# Side-chain replacements in a nanobody designed against Kurthia thioredoxin

The target is thioredoxin from Kurthia.

Target sequence: MSILHITNPQQINEQVATNKMVVLNFWATWCGPCRMFAEVLEQLDDNNDDIQVLKVNVDEHPEISEKFDVMGIPHTRVILNNSMYEPLVGHIPLEQLEPMLRSEIDGQ

Starting nanobody, numbered sequentially along the chain: QVQLQESGGGLVQAGGSLRLSCAVSGITFSTYFMYWYRQAPGKQRELVAIIFPNGVTDYADSAKGRFTISRDNTKNTVYLQMDNLKPEDTAVYYCNAWDSVNDYWGQGTQVTVSS

Computed backbone of the complex, before any changes:
């Protein structure tokens, strides 16, 4: 899988329709924790063919972040089975994040 | 001309139910993210629920488990089913249609929940 940097909310809708799980991450270049979390997201995407990571730069697309009620970054939403899960805020290590997401997918 | 018309508001006793509707015209409804927001007197407008063009939903904590957003793309209508209503749900409820370029708002419908 390749991480997609989105510019239009329709891209979110399209990826949800074609992937088991979508991980939607809001970030900015000035955000130190976002840079650390980007590495986690790359590994997550590389390790899991059924997870598509989408990234929204909040400086480039403030309208998208506002409509998703993003208050701080990194801000991450998980979409599975047409349901959007509660926000994950901040950096989360891969060894914590990946098992949590696999548990949700495998518990289907 | 784009038009968002909310209906279904009114006065209801605590524990009761209401179904809000928002009929939409003048846009390609099936491509829009649809929202319900609400605003109580003296408070900021807050998100209640989102429904994607493809039906993915999200809810504010205050609505989760009690409210259900849905859409009918053949009728160009979005709904909010509100169950187990509480006095704190009293507000004007606004329908919103968004596609990242356009951001259209209805005039709102009043919901009043009496104790």
């Amino acid at each position: 899988m390749s991480i997609l940097h989105i510019t239009n909310p329709q891209q979110i809708n399209e990826q949800v329709a074609t992937n088991k799980m979508v991980v939607l991450n809001f970030w900015a270049t000035w955000c130190g924790p976002c840079r650390m979390f980007a590495e986690v997201l790359e590994q997550l995407d590389d390790n899991n063919d059924d997870i598509q990571v989408l990234k929204v730069n909040v400086d480039e697309h403030p309208e998208i972040s506002e409509k998703f009620d993003v208050m701080g970054i990194p801000h991450t939403r998980v979409i599975l089975n047409n349901s959007m899960y509660e926000p994950l805020v901040g950096h989360i290590p891969l060894e914590q994040l990946e098992p949590m997401l696999r548990s949700e997918i495998d518990g289907q | 001309q784009v038009q968002l018309q909310e209906s279904g508001g009114g006065l209801v006793q605590a524990g009761g139910s209401l179904r809000l509707s928002c009929a939409v015209s003048g846009i390609t409804f099936s491509t829009y993210f649809m929202y319900w927001y609400r605003q109580a007197p003296g408070k900021q407008r807050e998100l209640v629920a989102i429904i994607f063009p493809n039906g993915v939903t999200d809810y504010a904590d205050s609505a989760k488990g009690r409210f259900t957003i849905s859409r009918d793309n053949t009728k160009n209508t979005v709904y909010l089913q509100m169950d187990n209503l509480k006095p704190e749900d009293t507000a004007v409820y606004y329908c919103n249609a968004w596609d990242s370029v356009n951001d259209y708002w209805g005039q709102g419908t009043q919901v009043t929940v009496s104790s």

All structures and effects on binding described here are computational predictions, not measurements.

## Step 1: D103N

D103N is predicted to leave the binder's hold on the target far looser than in the template, the best design so far. In the template, Asp103 of CDR3 forms a salt bridge with target Lys67. Asparagine is similar in size but neutral, and the variant cannot be placed reliably on the target, which suggests that the charge matters. The template is retained.

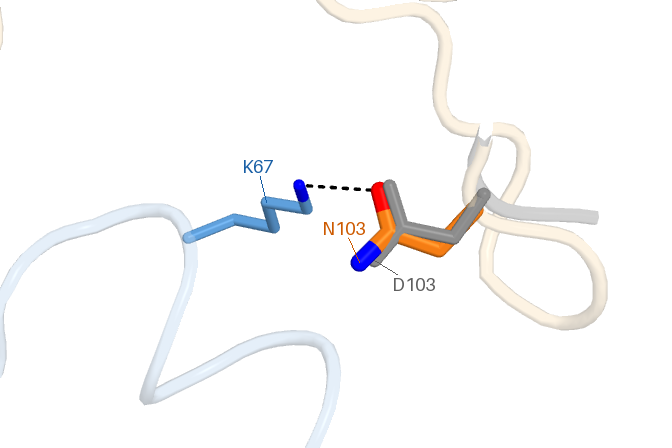
D103N beside target Lys67, with the old side chain in gray, the new one in orange and target residues in blue. In every panel, a dashed line is a polar contact in that particular model; only those that persist from model to model count as bonds in the text.

## Step 2: F33Y, G55M and D103Y

With F33Y, G55M and D103Y, the modelled binder grips the target far worse and is discarded. In the template, Phe33 of CDR1 rests on target Pro9, and Gly55 of CDR2 only grazes target Asn82. The variant adds a hydroxyl at the first site and bulk at the second, and its binding mode is uncertain. Losing the Asp103 charge could suffice, but the three effects cannot be separated.

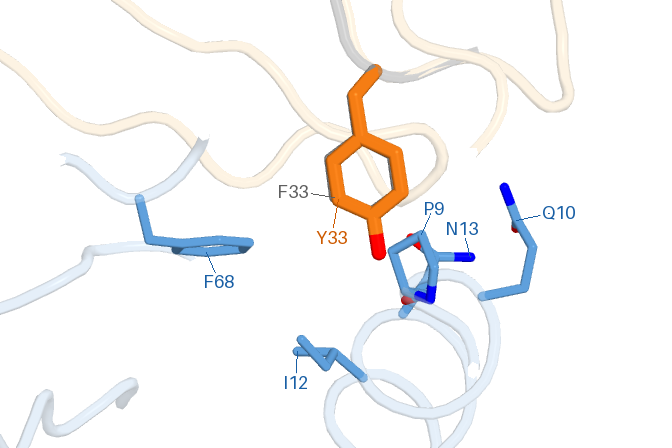
F33Y overlaid on the template's pose, with target Pro9, Gln10, Ile12, Asn13 and Phe68.

## Step 3: F52D, N54S and V56L

F52D, N54S and V56L, all in CDR2, greatly reduce predicted binding and leave no dependable pose. The template's Phe52 lies against target Ile12, Phe68, Ile79 and Met84, while Asn54 hydrogen-bonds to target Asn13 and Val56 meets target Val16, Ile79 and Asn82. A carboxylate in the hydrophobic patch around Phe52 is a plausible cause, although it is not tested alone. The template stays.

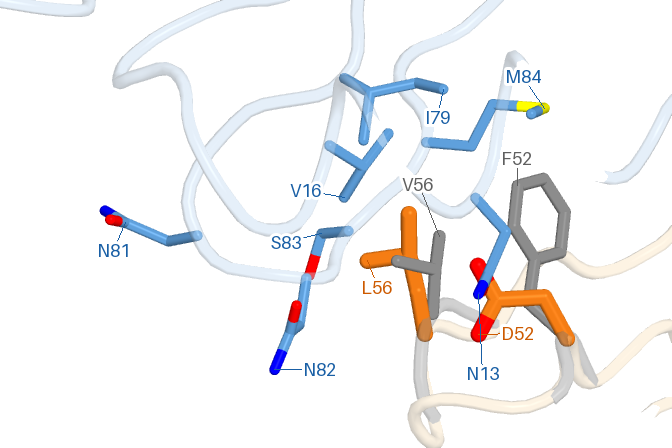
V56L and F52D overlaid on the template's pose, with target residues including Asn13, Val16, Ile79 and Met84.

## Step 4: T31L, I50D and D103S

The computed affinity of the T31L, I50D and D103S variant comes out far behind the template's, and its placement is unresolved. Thr31 of CDR1 bonds to target Gln10 through its backbone, which leucine could in principle still do. Ile50 of CDR2 only brushes target Lys67. Any attraction between the new Asp50 and that lysine does not rescue a variant that also gives up the Asp103 salt bridge. None of the replacements is kept.

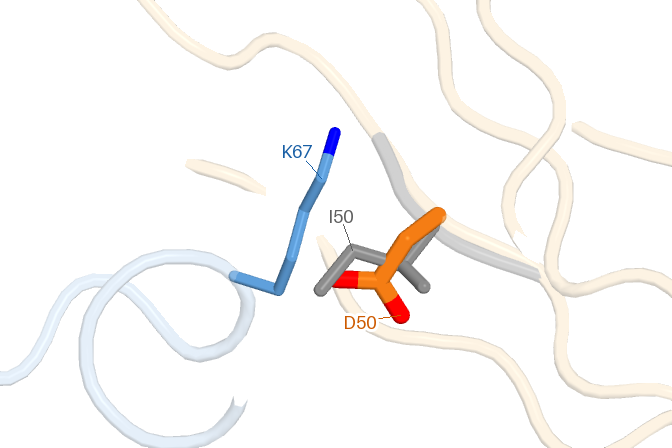
I50D overlaid on the template's pose, with target Lys67.

## Step 5: V56S, D58N and W98Q

The V56S, D58N and W98Q variant looks like a much worse binder in the prediction, with no well-defined position on the target. It shortens Val56, neutralizes the CDR2 aspartate paired with target Arg77, and removes the CDR3 tryptophan that spans target Pro9, Glu63, Ile64 and Lys67. Glutamine probably cannot supply that broad, flat surface, but any of the three may contribute. The template is unchanged.

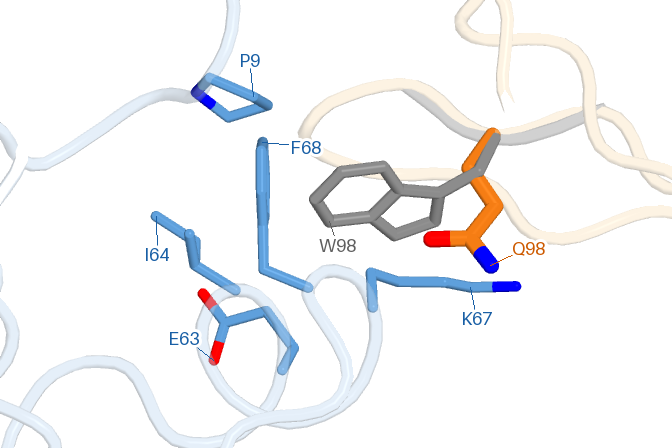
W98Q overlaid on the template's pose, with target Pro9, Glu63, Ile64, Lys67 and Phe68.

## Step 6: F33L

With F33L, predicted engagement of the target wanes sharply, and no trustworthy pose remains. Leucine is hydrophobic but lacks the flat ring that Phe33 lays against target Pro9. Aromatic faces pair well with proline rings, so shape appears to matter here as well as hydrophobicity. Phe33 is retained.

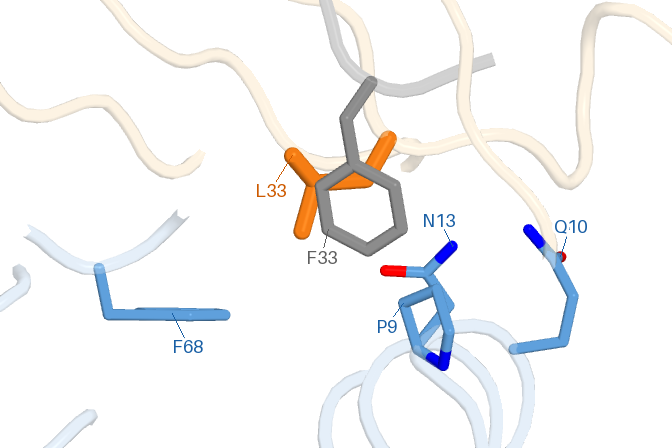
F33L with target Pro9, Gln10, Asn13 and Phe68.

## Step 7: D58S

D58S leaves the predicted hold on the target tighter. Ser58 trades the salt bridge with target Arg77 for a hydrogen bond, keeps the contact with target Met84 and also bonds to that residue's backbone. Nearby, binder Val56 gains contact with target Ser83. A small neutral hydroxyl may fit beside the methionine more easily than a carboxylate, which is costly to strip of water. This variant becomes the template.

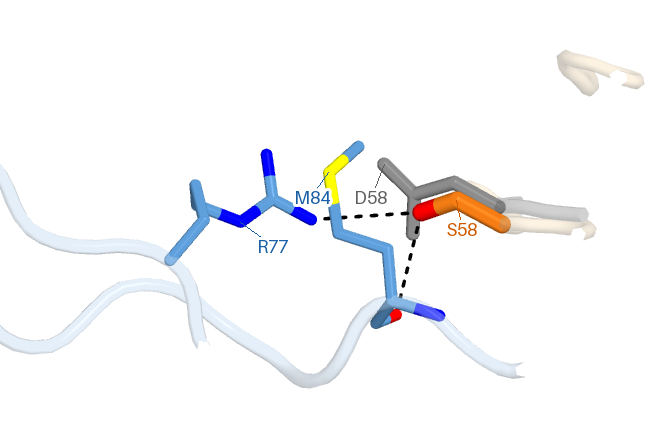
D58S with target Arg77 and Met84.

## Step 8: D103N

With D103N, now applied to the Ser58 template, the binder is again predicted to grip the target far worse. The salt bridge to target Lys67 can no longer form, and the pose is uncertain. The same result in two backgrounds strengthens the inference that this position needs a negative charge. Asp103 stays.

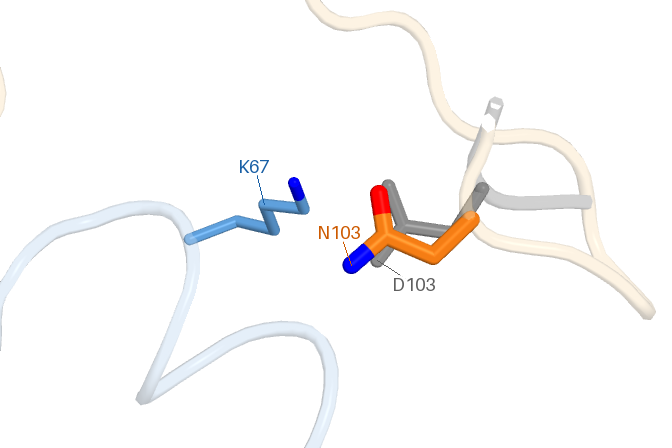
D103N overlaid on the template's pose, with target Lys67.

## Step 9: V56T

V56T does essentially nothing to predicted binding. Val56 contacts target Ile79, Asn82 and Ser83, whereas Thr56 keeps the last two and exchanges Ile79 for Val16. Binder framework residue Leu47 also gains contact with target Asp69. Threonine shares valine's branched shape, and this partly polar site seems to tolerate its hydroxyl. The template keeps valine.

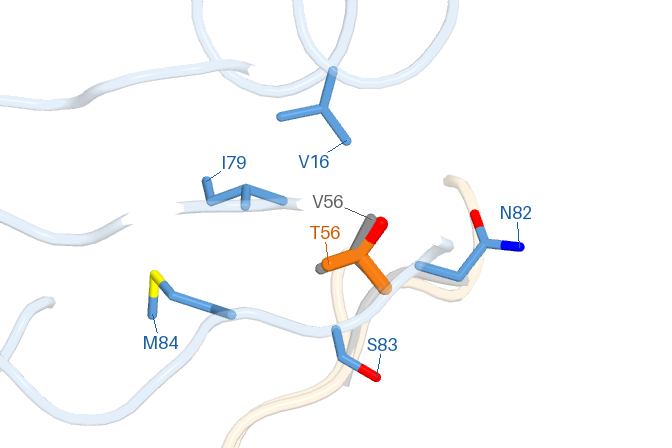
V56T with target Val16, Ile79, Asn82, Ser83 and Met84.

## Step 10: V56I

The predicted affinity of the V56I variant comes out behind the template's. Ile56 keeps valine's contacts and also reaches target Val16, but binder Asn54 loses a hydrogen bond to target Asn13. The extra carbon may shift the CDR2 loop enough to cost more than the added contact returns. The replacement is dropped.

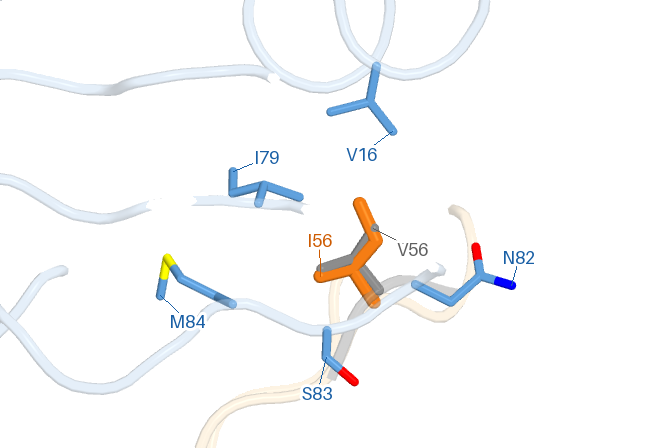
V56I with target Val16, Ile79, Asn82, Ser83 and Met84.

## Step 11: N96Y

The N96Y variant is modelled as a far worse binder than the template and has no credible pose. Asn96 of CDR3 hydrogen-bonds to target Lys67, which binder Tyr35, Trp98 and Asp103 also engage. A tyrosine ring is probably too large for this crowded site and would hold its polar group in a different place. Asn96 is retained.

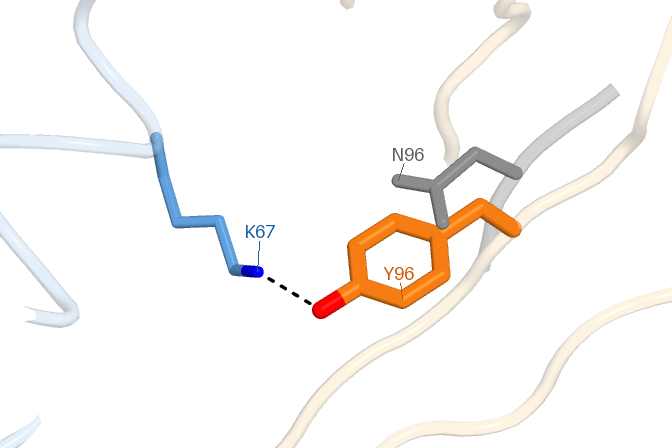
N96Y with target Lys67.

## Step 12: I50F

With I50F, computed engagement of the target intensifies. Ile50 makes only glancing contact with target Lys67 and Met84, whereas Phe50 settles against target Phe68. Binder Leu47 also gains contact with target Asp69, and binder Phe52 with target Asn13. The larger ring likely fills unused space at the edge of the hydrophobic patch. I50F joins D58S in the template.

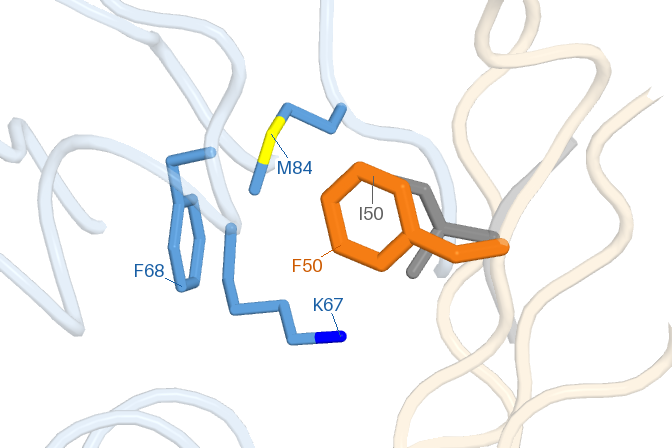
I50F with target Lys67, Phe68 and Met84.

## Step 13: F33I, S58P and N96S

F33I, S58P and N96S together leave the predicted hold far looser and the binding mode undetermined. They remove the ring over target Pro9, the hydroxyl bonded to target Arg77 and the amide bonded to target Lys67. Proline also restricts the backbone beside binder Thr57, whose main chain pairs with the target's. The result agrees with F33L but cannot be assigned to one replacement. The template stays.

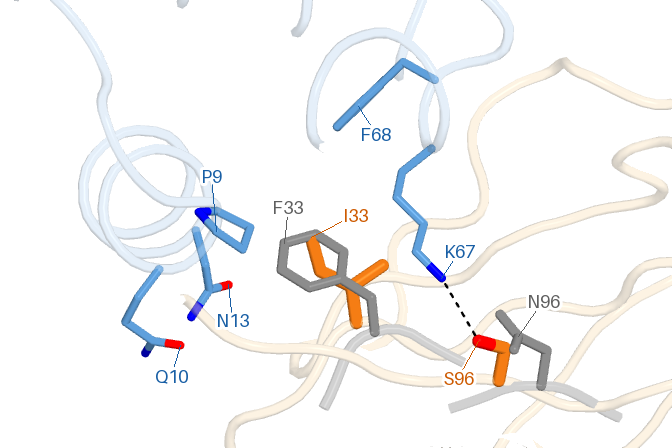
F33I and N96S with target Pro9, Gln10, Asn13, Lys67 and Phe68.

## Step 14: V56T

With V56T on the Phe50 template, the modelled binder grips the target about the same. Position 56 again exchanges target Ile79 for Val16 while keeping Asn82 and Ser83, and this time binder Phe52 also loses contact with Ile79. These shifts appear to balance, and the replacement is not adopted here.

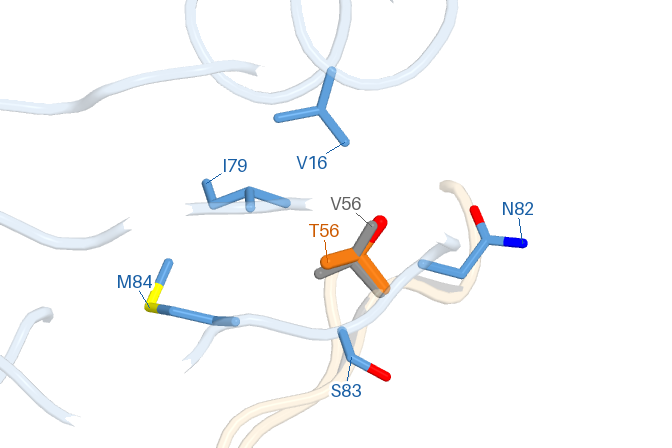
V56T with target Val16, Ile79, Asn82, Ser83 and Met84.

## Step 15: T57Q

T57Q has essentially no effect on predicted binding. Residue 57 of CDR2 forms main-chain hydrogen bonds with the backbone of target Asn82 and Met84, and glutamine preserves them. Because these bonds do not use the side chain, its identity probably matters little. The template keeps Thr57.

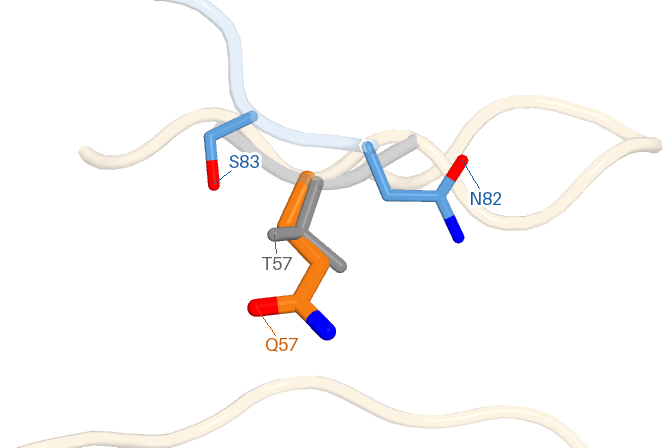
T57Q with target Asn82 and Ser83.

## Step 16: F50L, S58R and N96S

The computed affinity of the F50L, S58R and N96S variant falls far behind, and no reliable complex emerges. Leu50 lacks the ring that meets target Phe68, Arg58 would bring a positive charge near target Arg77, and Ser96 may be too short to reach target Lys67. Each is a reasonable explanation, but none is isolated. The template is retained.

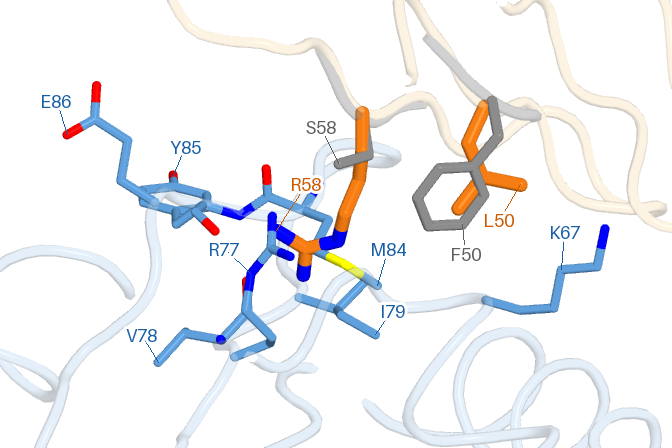
S58R and F50L overlaid on the template's pose, with target residues including Lys67, Arg77, Met84 and Glu86.

## Step 17: V56T, S100G and N102S

The V56T, S100G and N102S variant looks like a better binder in the prediction. Thr56 contacts target Val16, Asn82 and Ser83, and binder Phe52 again loses target Ile79. In CDR3, Gly100 gives up most of serine's contact with target Pro9, position 102 has no lasting target contact before or after, and Asp99 gains a backbone hydrogen bond to target Gln10.

Since V56T alone makes little difference, the gain probably involves the CDR3 replacements, perhaps because glycine lets the loop adjust. Their individual shares are unknown. All three enter the template.

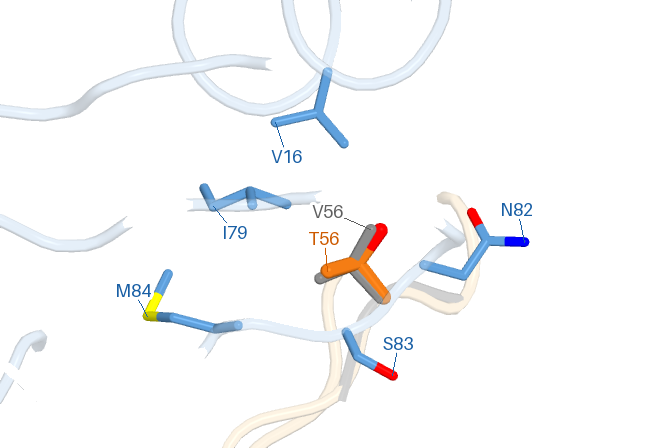
V56T with target Val16, Ile79, Asn82, Ser83 and Met84.

## Step 18: T56S

With T56S, predicted engagement of the target drops steeply. Ser56 still touches target Asn82 and adds a hydrogen bond to it, but loses threonine's contacts with target Val16 and Ser83. With valine and threonine about equal and isoleucine behind, the site appears to favor a compact branched side chain, for which the new bond is no substitute. Thr56 stays.

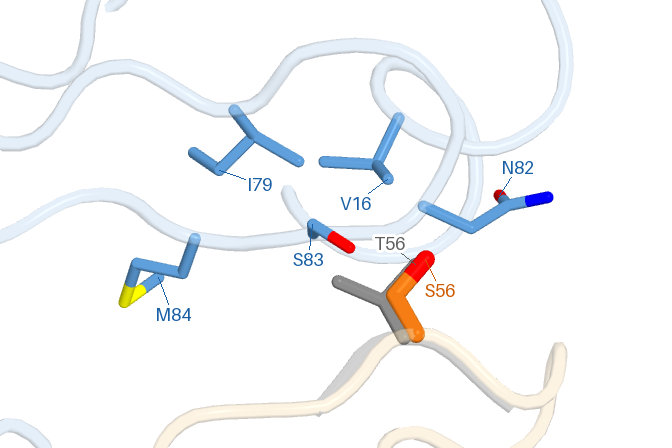
T56S with target Val16, Ile79, Asn82, Ser83 and Met84.

## Step 19: P53G, N96P and D99L

P53G, N96P and D99L leave the modelled hold far looser, with the binder's placement in doubt. Gly53 removes the rigid CDR2 ring that rests on target Asn13, and Pro96 cannot reproduce asparagine's bond to target Lys67. Leu99 could in principle retain the backbone bond to target Gln10. Distortion of either loop is plausible, but the causes are not separated. The template is retained.

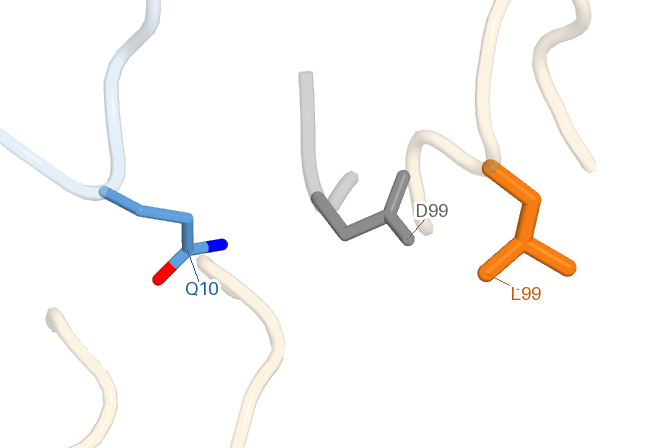
D99L overlaid on the template's pose, with target Gln10.

## Final design and target preferences

The best design is the template from step 17, which carries I50F, V56T, D58S, S100G and N102S. It is predicted to bind far better than the starting nanobody, and its interface is modelled with confidence.

Final sequence: QVQLQESGGGLVQAGGSLRLSCAVSGITFSTYFMYWYRQAPGKQRELVAFIFPNGTTSYADSAKGRFTISRDNTKNTVYLQMDNLKPEDTAVYYCNAWDGVSDYWGQGTQVTVSS

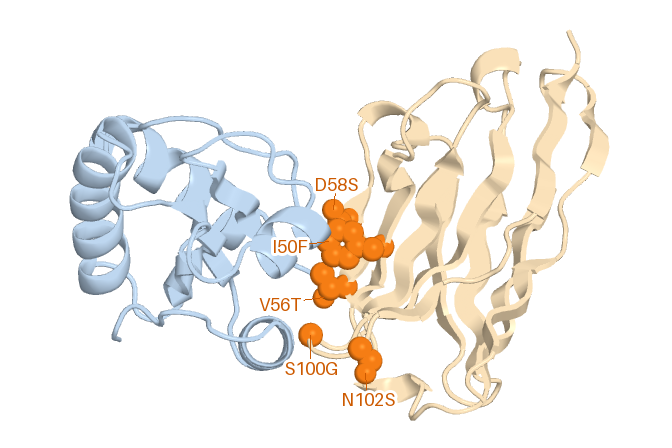
The final complex, with the target in pale blue, the binder in pale orange and side chains that differ from the start as orange spheres.

The predictions favor a binder that surrounds target Lys67 with a negative charge at position 103 and a compact hydrogen-bonding residue at 96, supported by Tyr35 and Trp98. They also favor aromatic rings on the target's nonpolar surfaces: Phe33 over Pro9, Phe50 against Phe68, and Phe52 among Ile12, Phe68 and Met84. Binder Tyr35, Phe52 and Trp98 are never replaced alone, so their importance is inferred mainly from their contacts.

Along CDR2, the favored arrangement has Asn54 bonded to target Asn13, valine or threonine at 56, and a small neutral serine at 58 facing target Arg77. Position 57 binds through its backbone and accepts glutamine as readily as threonine. Glycine at 100 and serine at 102 are supported only as part of a combination.

The predictions argue against neutralizing Asp103, exchanging the Phe33 ring for an aliphatic side chain, placing a bulky residue at 96, and making residue 56 either larger or smaller.